# Shaping a nanobody interface against acylphosphatase

The starting design was a nanobody of 115 residues that lay across a helix, a loop and a strand of its target, acylphosphatase, with CDR2 doing most of the touching. All structures and binding effects described here were computed, and none was measured.

Target sequence: MTRRVRALVSGDVQGVGYRWFVRGRAQERGLGGSATNLADGRVEVVLEGPDDDVLAVLRGLTGPDAAGRPTGADVVDEDPQSESGFRTG

Starting nanobody: QVQLQESGGGLVQAGGSLRLSCAVSGIIFSTWVMYWYRQAPGKQRELVAIINELGIPIYADSAKGRFTISRDNTKNTVYLQMDNLKPEDTAVYYCNAVRGTDSYWGQGTQVTVSS

Predicted starting complex, target first:
Amino acid sequence: MTRRVRALVSGDVQGVGYRWFVRGRAQERGLGGSATNLADGRVEVVLEGPDDDVLAVLRGLTGPDAAGRPTGADVVDEDPQSESGFRTG
Amino acid sequence: QVQLQESGGGLVQAGGSLRLSCAVSGIIFSTWVMYWYRQAPGKQRELVAIINELGIPIYADSAKGRFTISRDNTKNTVYLQMDNLKPEDTAVYYCNAVRGTDSYWGQGTQVTVSS
Repeated sequence: MTRRVRALVSGDVQGVGYRWFVRGRAQERGLGGSATNLADGRVEVVLEGPDDDVLAVLRGLTGPDAAGRPTGADVVDEDPQSESGFRTG
Repeated sequence: QVQLQESGGGLVQAGGSLRLSCAVSGIIFSTWVMYWYRQAPGKQRELVAIINELGIPIYADSAKGRFTISRDNTKNTVYLQMDNLKPEDTAVYYCNAVRGTDSYWGQGTQVTVSS
């Protein structure tokens, strides 16, 4: 089953390699989506792909291997958009 | 044997509060990521909150600002404090423990919010 999530990740997550960390994890599982610095200091992460793979990357966004110091995230499910490839911005 | 036992559900009036608990045995609890999900009648199961082994939470939009996930590694228990409950929060709530490819589920606890 294809799942799409959008996560707004809080903490010390900009300018510390966090978006590249997310891209690497997403690419390991072939997920589509993006990681984008927001003006408010958060990183917006979109993940789309198989349910189990999306959840695995999602739980790692604040895990011990994450770049920087994430302090939490807010997540919404979205309808799948058939995205491929992973972008950073 | 791994066991997850949810408790704390029940009938509550809108605006009220409940605290769900999930007691876990058979694993080294402190090394596992804990989830709360819920499933309302006729709907797909949806994520409510995640708390990782470092105690850092992730919240679904529906839970933001009203629900708080926490864990007590000395009691091998994860909690979901639910405040300002609404009829749309009516669902069976499940806890889930995950580490790597291993995943275990509880049986669920019913939460019913009446207007």

Residues are numbered sequentially along each chain, not by an antibody scheme. The backbones of binder Pro57, Tyr59 and Asp61 hydrogen-bonded to the target strand at Ala73 and Val75, and binder Lys64 formed a salt bridge with target Asp74. Binder Ile58 sat between that strand and the helix. Binder Asn52, Leu54 and Ile56 met the target loop from Thr62 to Pro64, while binder Val33 and Tyr35 rested against Arg59 of the target helix.

Each new design was made from the best one so far, called the template.

## The Pro64 loop and the Arg59 helix

Design 1 introduced Leu54Ile, and binding was expected to be stronger than the template's. Both side chains lay against target Pro64, so the contacts did not explain the gain. The variant became the template.

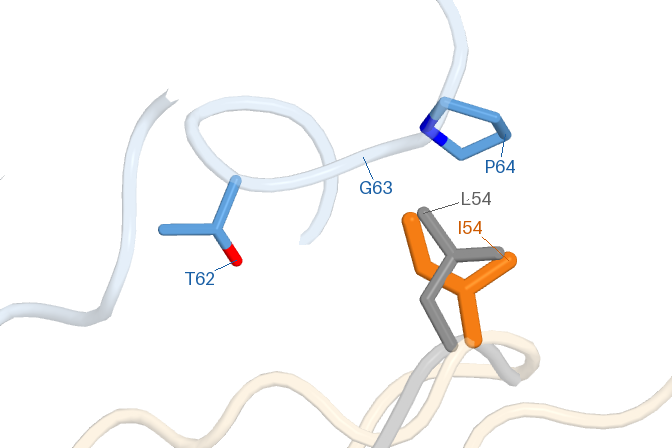
Leu54Ile near target Thr62, Gly63 and Pro64, with the old side chain gray, the new one orange and target residues blue. In every panel, a dashed line is a polar contact in that particular model; the text counts only contacts that most of the models share.

Design 2 carried Tyr35Leu, and the target was predicted to be held far more tightly. In the template, this CDR1 tyrosine had both touched and hydrogen-bonded to target Arg59. Leucine kept only the packing, but binder Ile50 and Val98 now reached the arginine too, and binder Ile56 met target Pro70. Arginine has a long aliphatic stem, and removing the bulky ring may have let nonpolar side chains close around it. The replacement was carried forward.

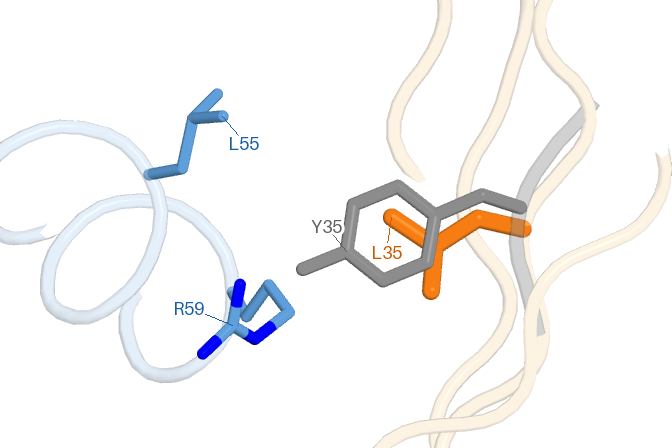
Tyr35Leu beside target Leu55 and Arg59.

With Glu53Leu, design 3 appeared in the model to bind much less tightly. The glutamate had rested on target Pro64, whereas the leucine variant could not be placed reliably. A nonpolar side chain might seem a natural partner for proline, but this site may also need a polar tip facing water. Glu53 stayed.

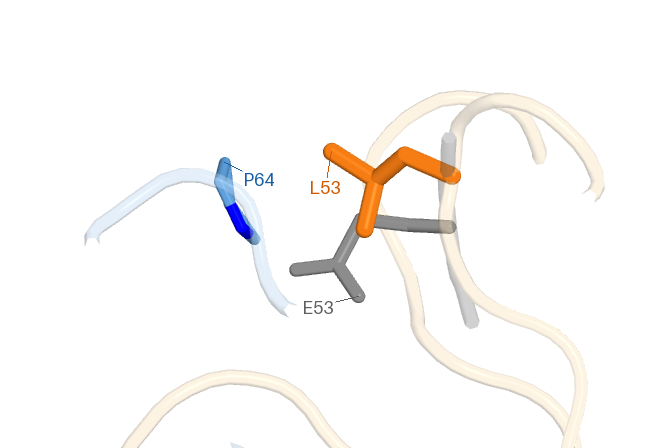
Glu53Leu next to target Pro64.

In design 4, Val98Asp rendered the binder far less potent in predicted binding. This CDR3 valine had leaned on target Arg59, and with aspartate no dependable arrangement of the complex emerged. An opposite charge was apparently no substitute for nonpolar contact, and the template was unchanged.

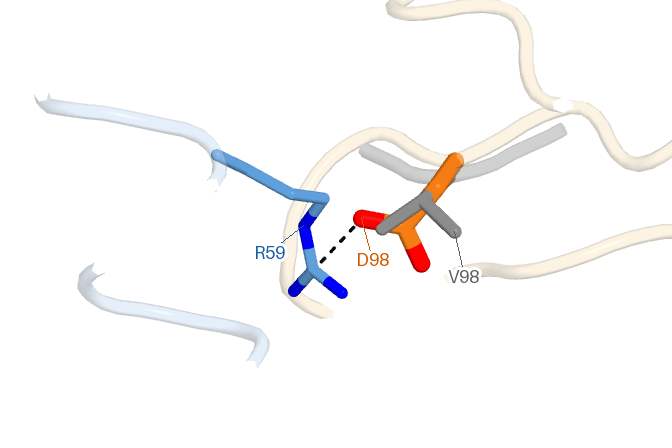
Val98Asp next to target Arg59.

## CDR3 and the contacts along CDR2

For the Asp102Ala variant, design 5, binding was expected to be on par with the template's. Neither side chain made lasting contact with the target, which probably explained why losing this CDR3 charge mattered little. The template kept Asp102.

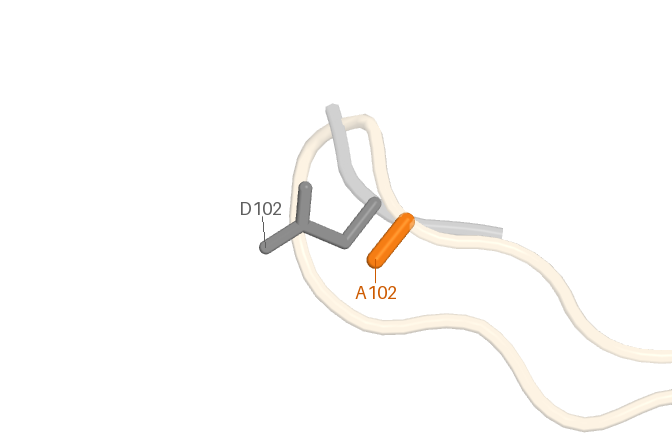
Asp102Ala, with no target residue near enough to draw.

Design 6 carried Ile58Val, and the target was predicted to be held far more weakly. Binder Ile58 had spanned target Leu58, Thr62, Ala73 and Val75. Valine, one carbon shorter, reached only the strand residues Ala73 and Val75. Binder Ile50 also parted from target Arg59, and binder Ile56 from target Pro70. The full length of isoleucine seemed necessary to bridge strand and helix, and it was retained.

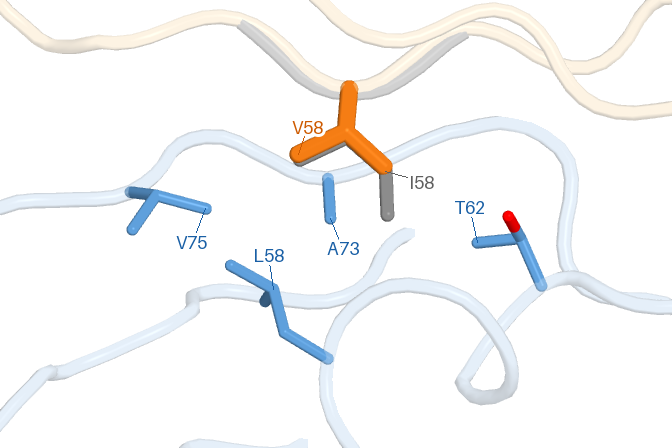
Ile58Val among target Leu58, Thr62, Ala73 and Val75.

With Glu53Met, design 7 was computed to bind much less tightly. Methionine did not maintain the glutamate's contact with target Pro64, despite being long and flexible. As with leucine, the loss of polarity or charge was a plausible cause, and the replacement was dropped.

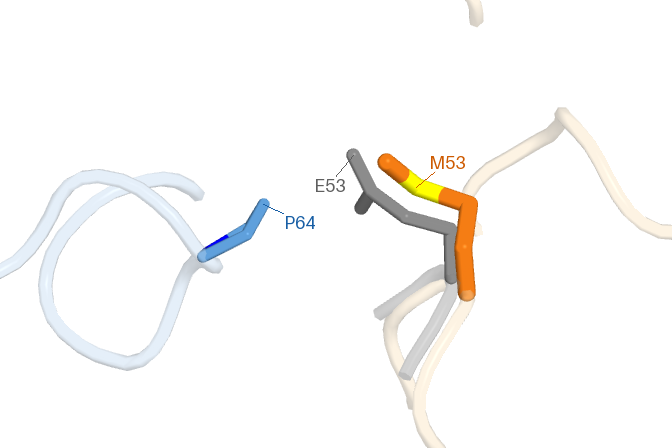
Glu53Met next to target Pro64.

Val98Glu, in design 8, sharply reduced the predicted binding strength. Where valine had touched target Arg59, glutamate left the binder without a well-defined position. Lengthening the acidic side chain had not helped, suggesting that the difficulty with aspartate went beyond its short reach. Val98 remained.

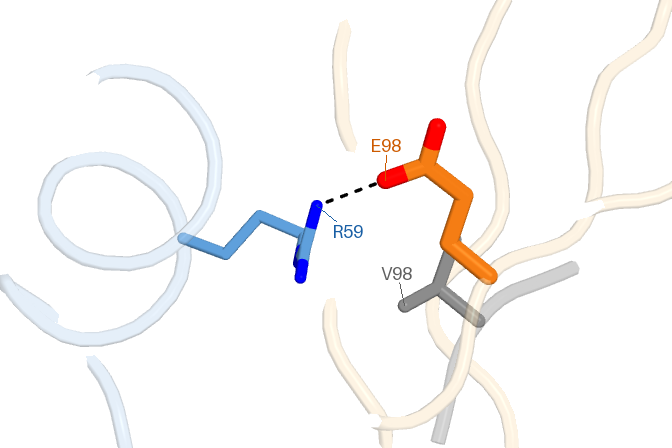
Val98Glu next to target Arg59.

For design 9, Ile54Leu, the expected binding was about equal to the template's. The restored leucine still touched target Pro64, although binder Ile50 lost contact with target Arg59. The earlier advantage of isoleucine was thus not evident with Leu35 present, a reminder that a preference can depend on its background. The template kept Ile54.

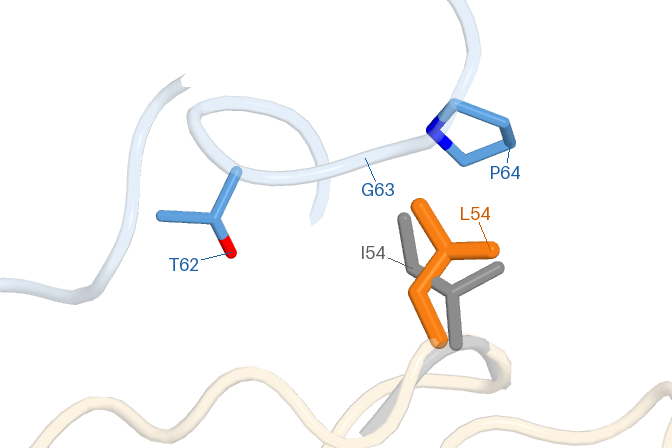
Ile54Leu near target Thr62, Gly63 and Pro64.

Design 10 carried Ile58Leu, and its modelled hold on the target was far weaker. Isoleucine had fitted among target Leu58, Thr62, Ala73 and Val75, but its isomer yielded no trustworthy complex and was not kept. Valine had preserved the branching and leucine the volume, so the site appeared to require both.

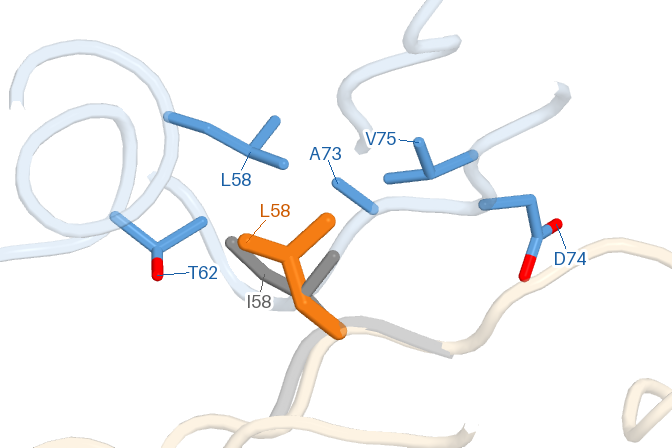
Ile58Leu among target Leu58, Thr62, Ala73, Asp74 and Val75.

## Around target Thr62 and Arg59

With Asn52Tyr, design 11 was predicted to bind much less tightly. Asparagine had hydrogen-bonded to the backbone and side chain of target Thr62, whereas the tyrosine variant found no convincing placement. The ring was probably too large for a position so near the target's main chain, and the template stood.

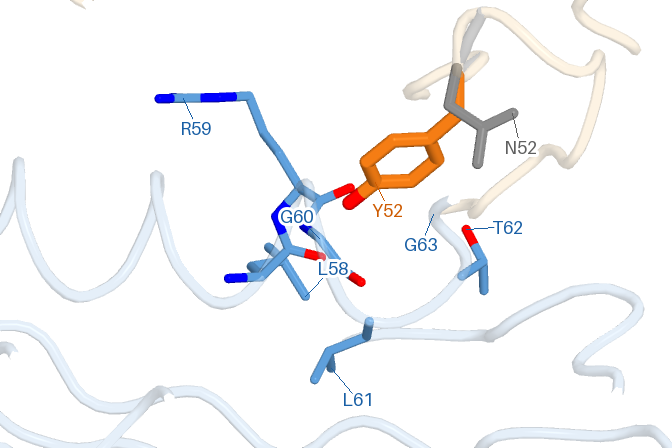
Asn52Tyr laid onto the template's pose, beside target residues Leu58 to Gly63.

In design 12, Ile56Leu rendered the nanobody a far weaker binder in the prediction. Leucine kept the contacts with target Thr62 and Thr71 but not Pro70, and binder Glu53 and Ile54 both came away from target Pro64. Moving the branch point seemed to disturb the neighboring stretch of CDR2. Ile56 was retained.

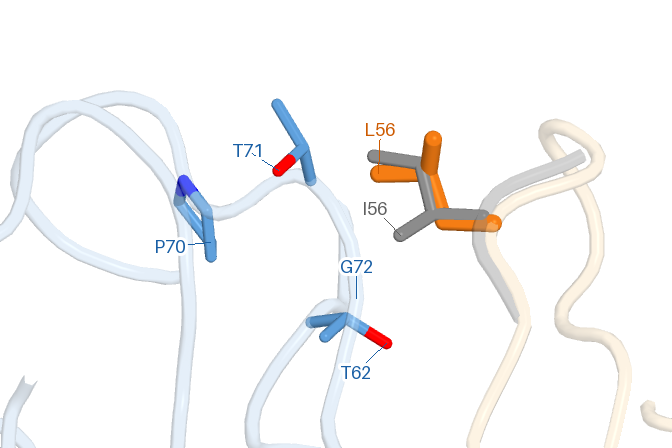
Ile56Leu near target Thr62, Pro70, Thr71 and Gly72.

For the Val98Tyr variant, design 13, binding was expected to be much weaker than the template's. Tyrosine touched target Arg59, as valine had, and added a hydrogen bond to it. However, binder Leu35 lost that arginine, binder Asn52 lost its bond to the side chain of target Thr62, and binder Ile56 left target Pro70. The ring apparently cost more in surrounding fit than its new bond repaid, and valine stayed.

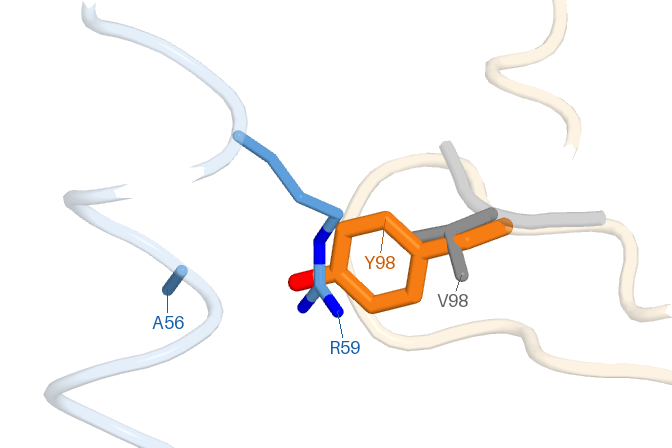
Val98Tyr beside target Ala56 and Arg59.

Design 14 carried Ile54His, and the target was computed to be held far more loosely. Isoleucine had lain against target Pro64, but with histidine the binding geometry became uncertain. The proline ring seemed to suit an aliphatic partner better than a polar aromatic one. The replacement was discarded.

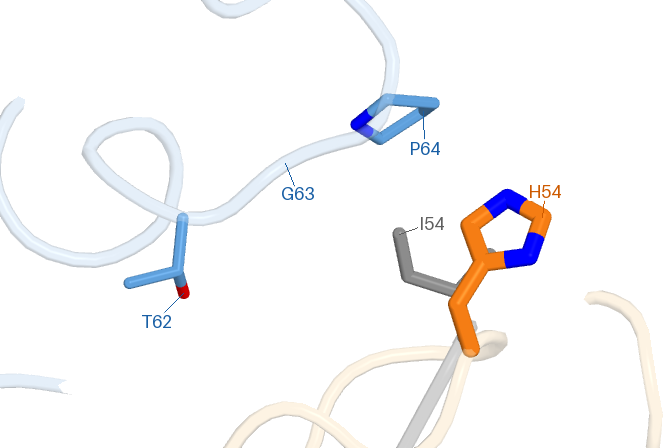
Ile54His near target Thr62, Gly63 and Pro64.

With Asn52Gln, design 15 appeared in the model to bind much less tightly. Glutamine offered the same amide with which asparagine had bonded to target Thr62, yet no reliable complex resulted. Its extra methylene probably pushed that group too far, consistent with the crowding inferred for tyrosine. The template was unchanged.

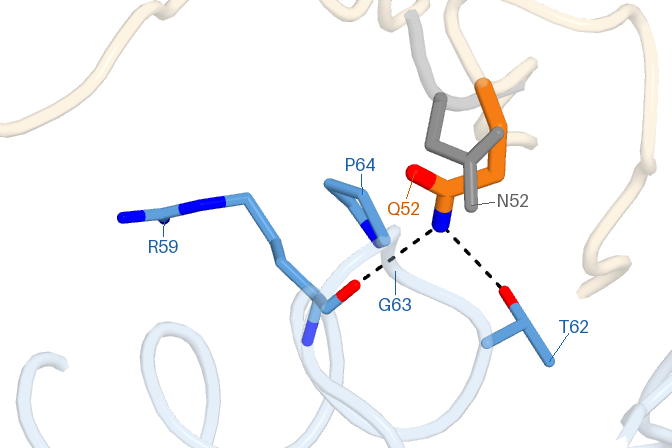
Asn52Gln near target Arg59, Thr62, Gly63 and Pro64.

In design 16, Asn52Thr rendered the binder more potent in predicted binding. Threonine kept the hydrogen bond to the backbone of target Thr62, gave up the one to its side chain, and nestled against target Thr62 and Gly63. Binder Val33 gained contact with target Arg59, as did binder Ile54 with target Gly63. Binder Ile56 formed a backbone hydrogen bond to target Thr62 while losing target Pro70. The compact side chain may have allowed CDR2 to settle closer to the loop. This design became the template.

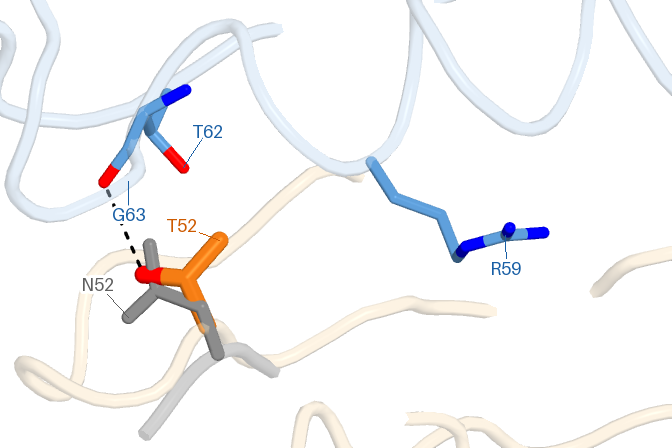
Asn52Thr near target Arg59, Thr62 and Gly63.

## The target strand

For design 17, Pro57Leu, binding was expected to be far weaker than the template's. The proline's backbone had hydrogen-bonded to that of target Ala73, and the leucine variant could not be positioned with confidence. Since leucine has the same carbonyl, proline's contribution was probably its rigidity, holding the chain in shape for pairing. Pro57 was kept.

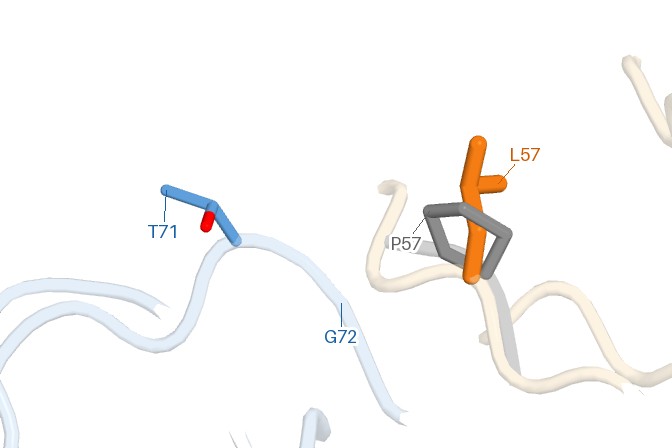
Pro57Leu laid onto the template's pose, near target Thr71 and Gly72.

## The interface as a whole

The best design overall was design 16, which combined Tyr35Leu + Asn52Thr + Leu54Ile. It was predicted to bind far better than the starting nanobody, and its interface was modelled with confidence.

Final nanobody: QVQLQESGGGLVQAGGSLRLSCAVSGIIFSTWVMLWYRQAPGKQRELVAIITEIGIPIYADSAKGRFTISRDNTKNTVYLQMDNLKPEDTAVYYCNAVRGTDSYWGQGTQVTVSS

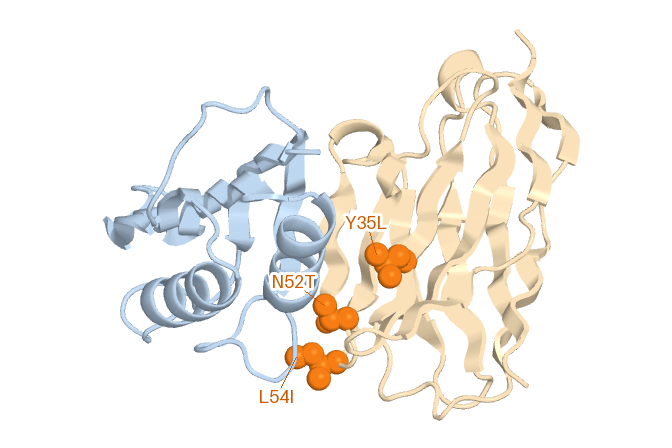
The final complex, with the target pale blue, the binder pale orange and the side chains that differ from the start as orange spheres.

The predictions favored a binder that paired its backbone with the target strand at Ala73 and Val75, with proline at binder position 57 and isoleucine at 56 and 58. The contacts of binder Tyr59, Asp61 and Lys64 with that strand persisted, although these residues were never varied. Against the target loop from Thr62 to Pro64, the preferred binder residues were a small hydrogen-bonding threonine at 52, glutamate at 53, and isoleucine or leucine at 54. Around target Arg59, the predictions favored modest nonpolar side chains, with binder Leu35 and Val98 joining Val33 and Ile50.

They disfavored acidic or bulky residues at binder position 98, side chains larger than asparagine at 52, nonpolar replacements at 53, histidine at 54 and leucine at 57. Even conservative exchanges of the isoleucines at 56 and 58 were predicted to be costly, suggesting that this surface selects for side-chain shape as well as hydrophobicity.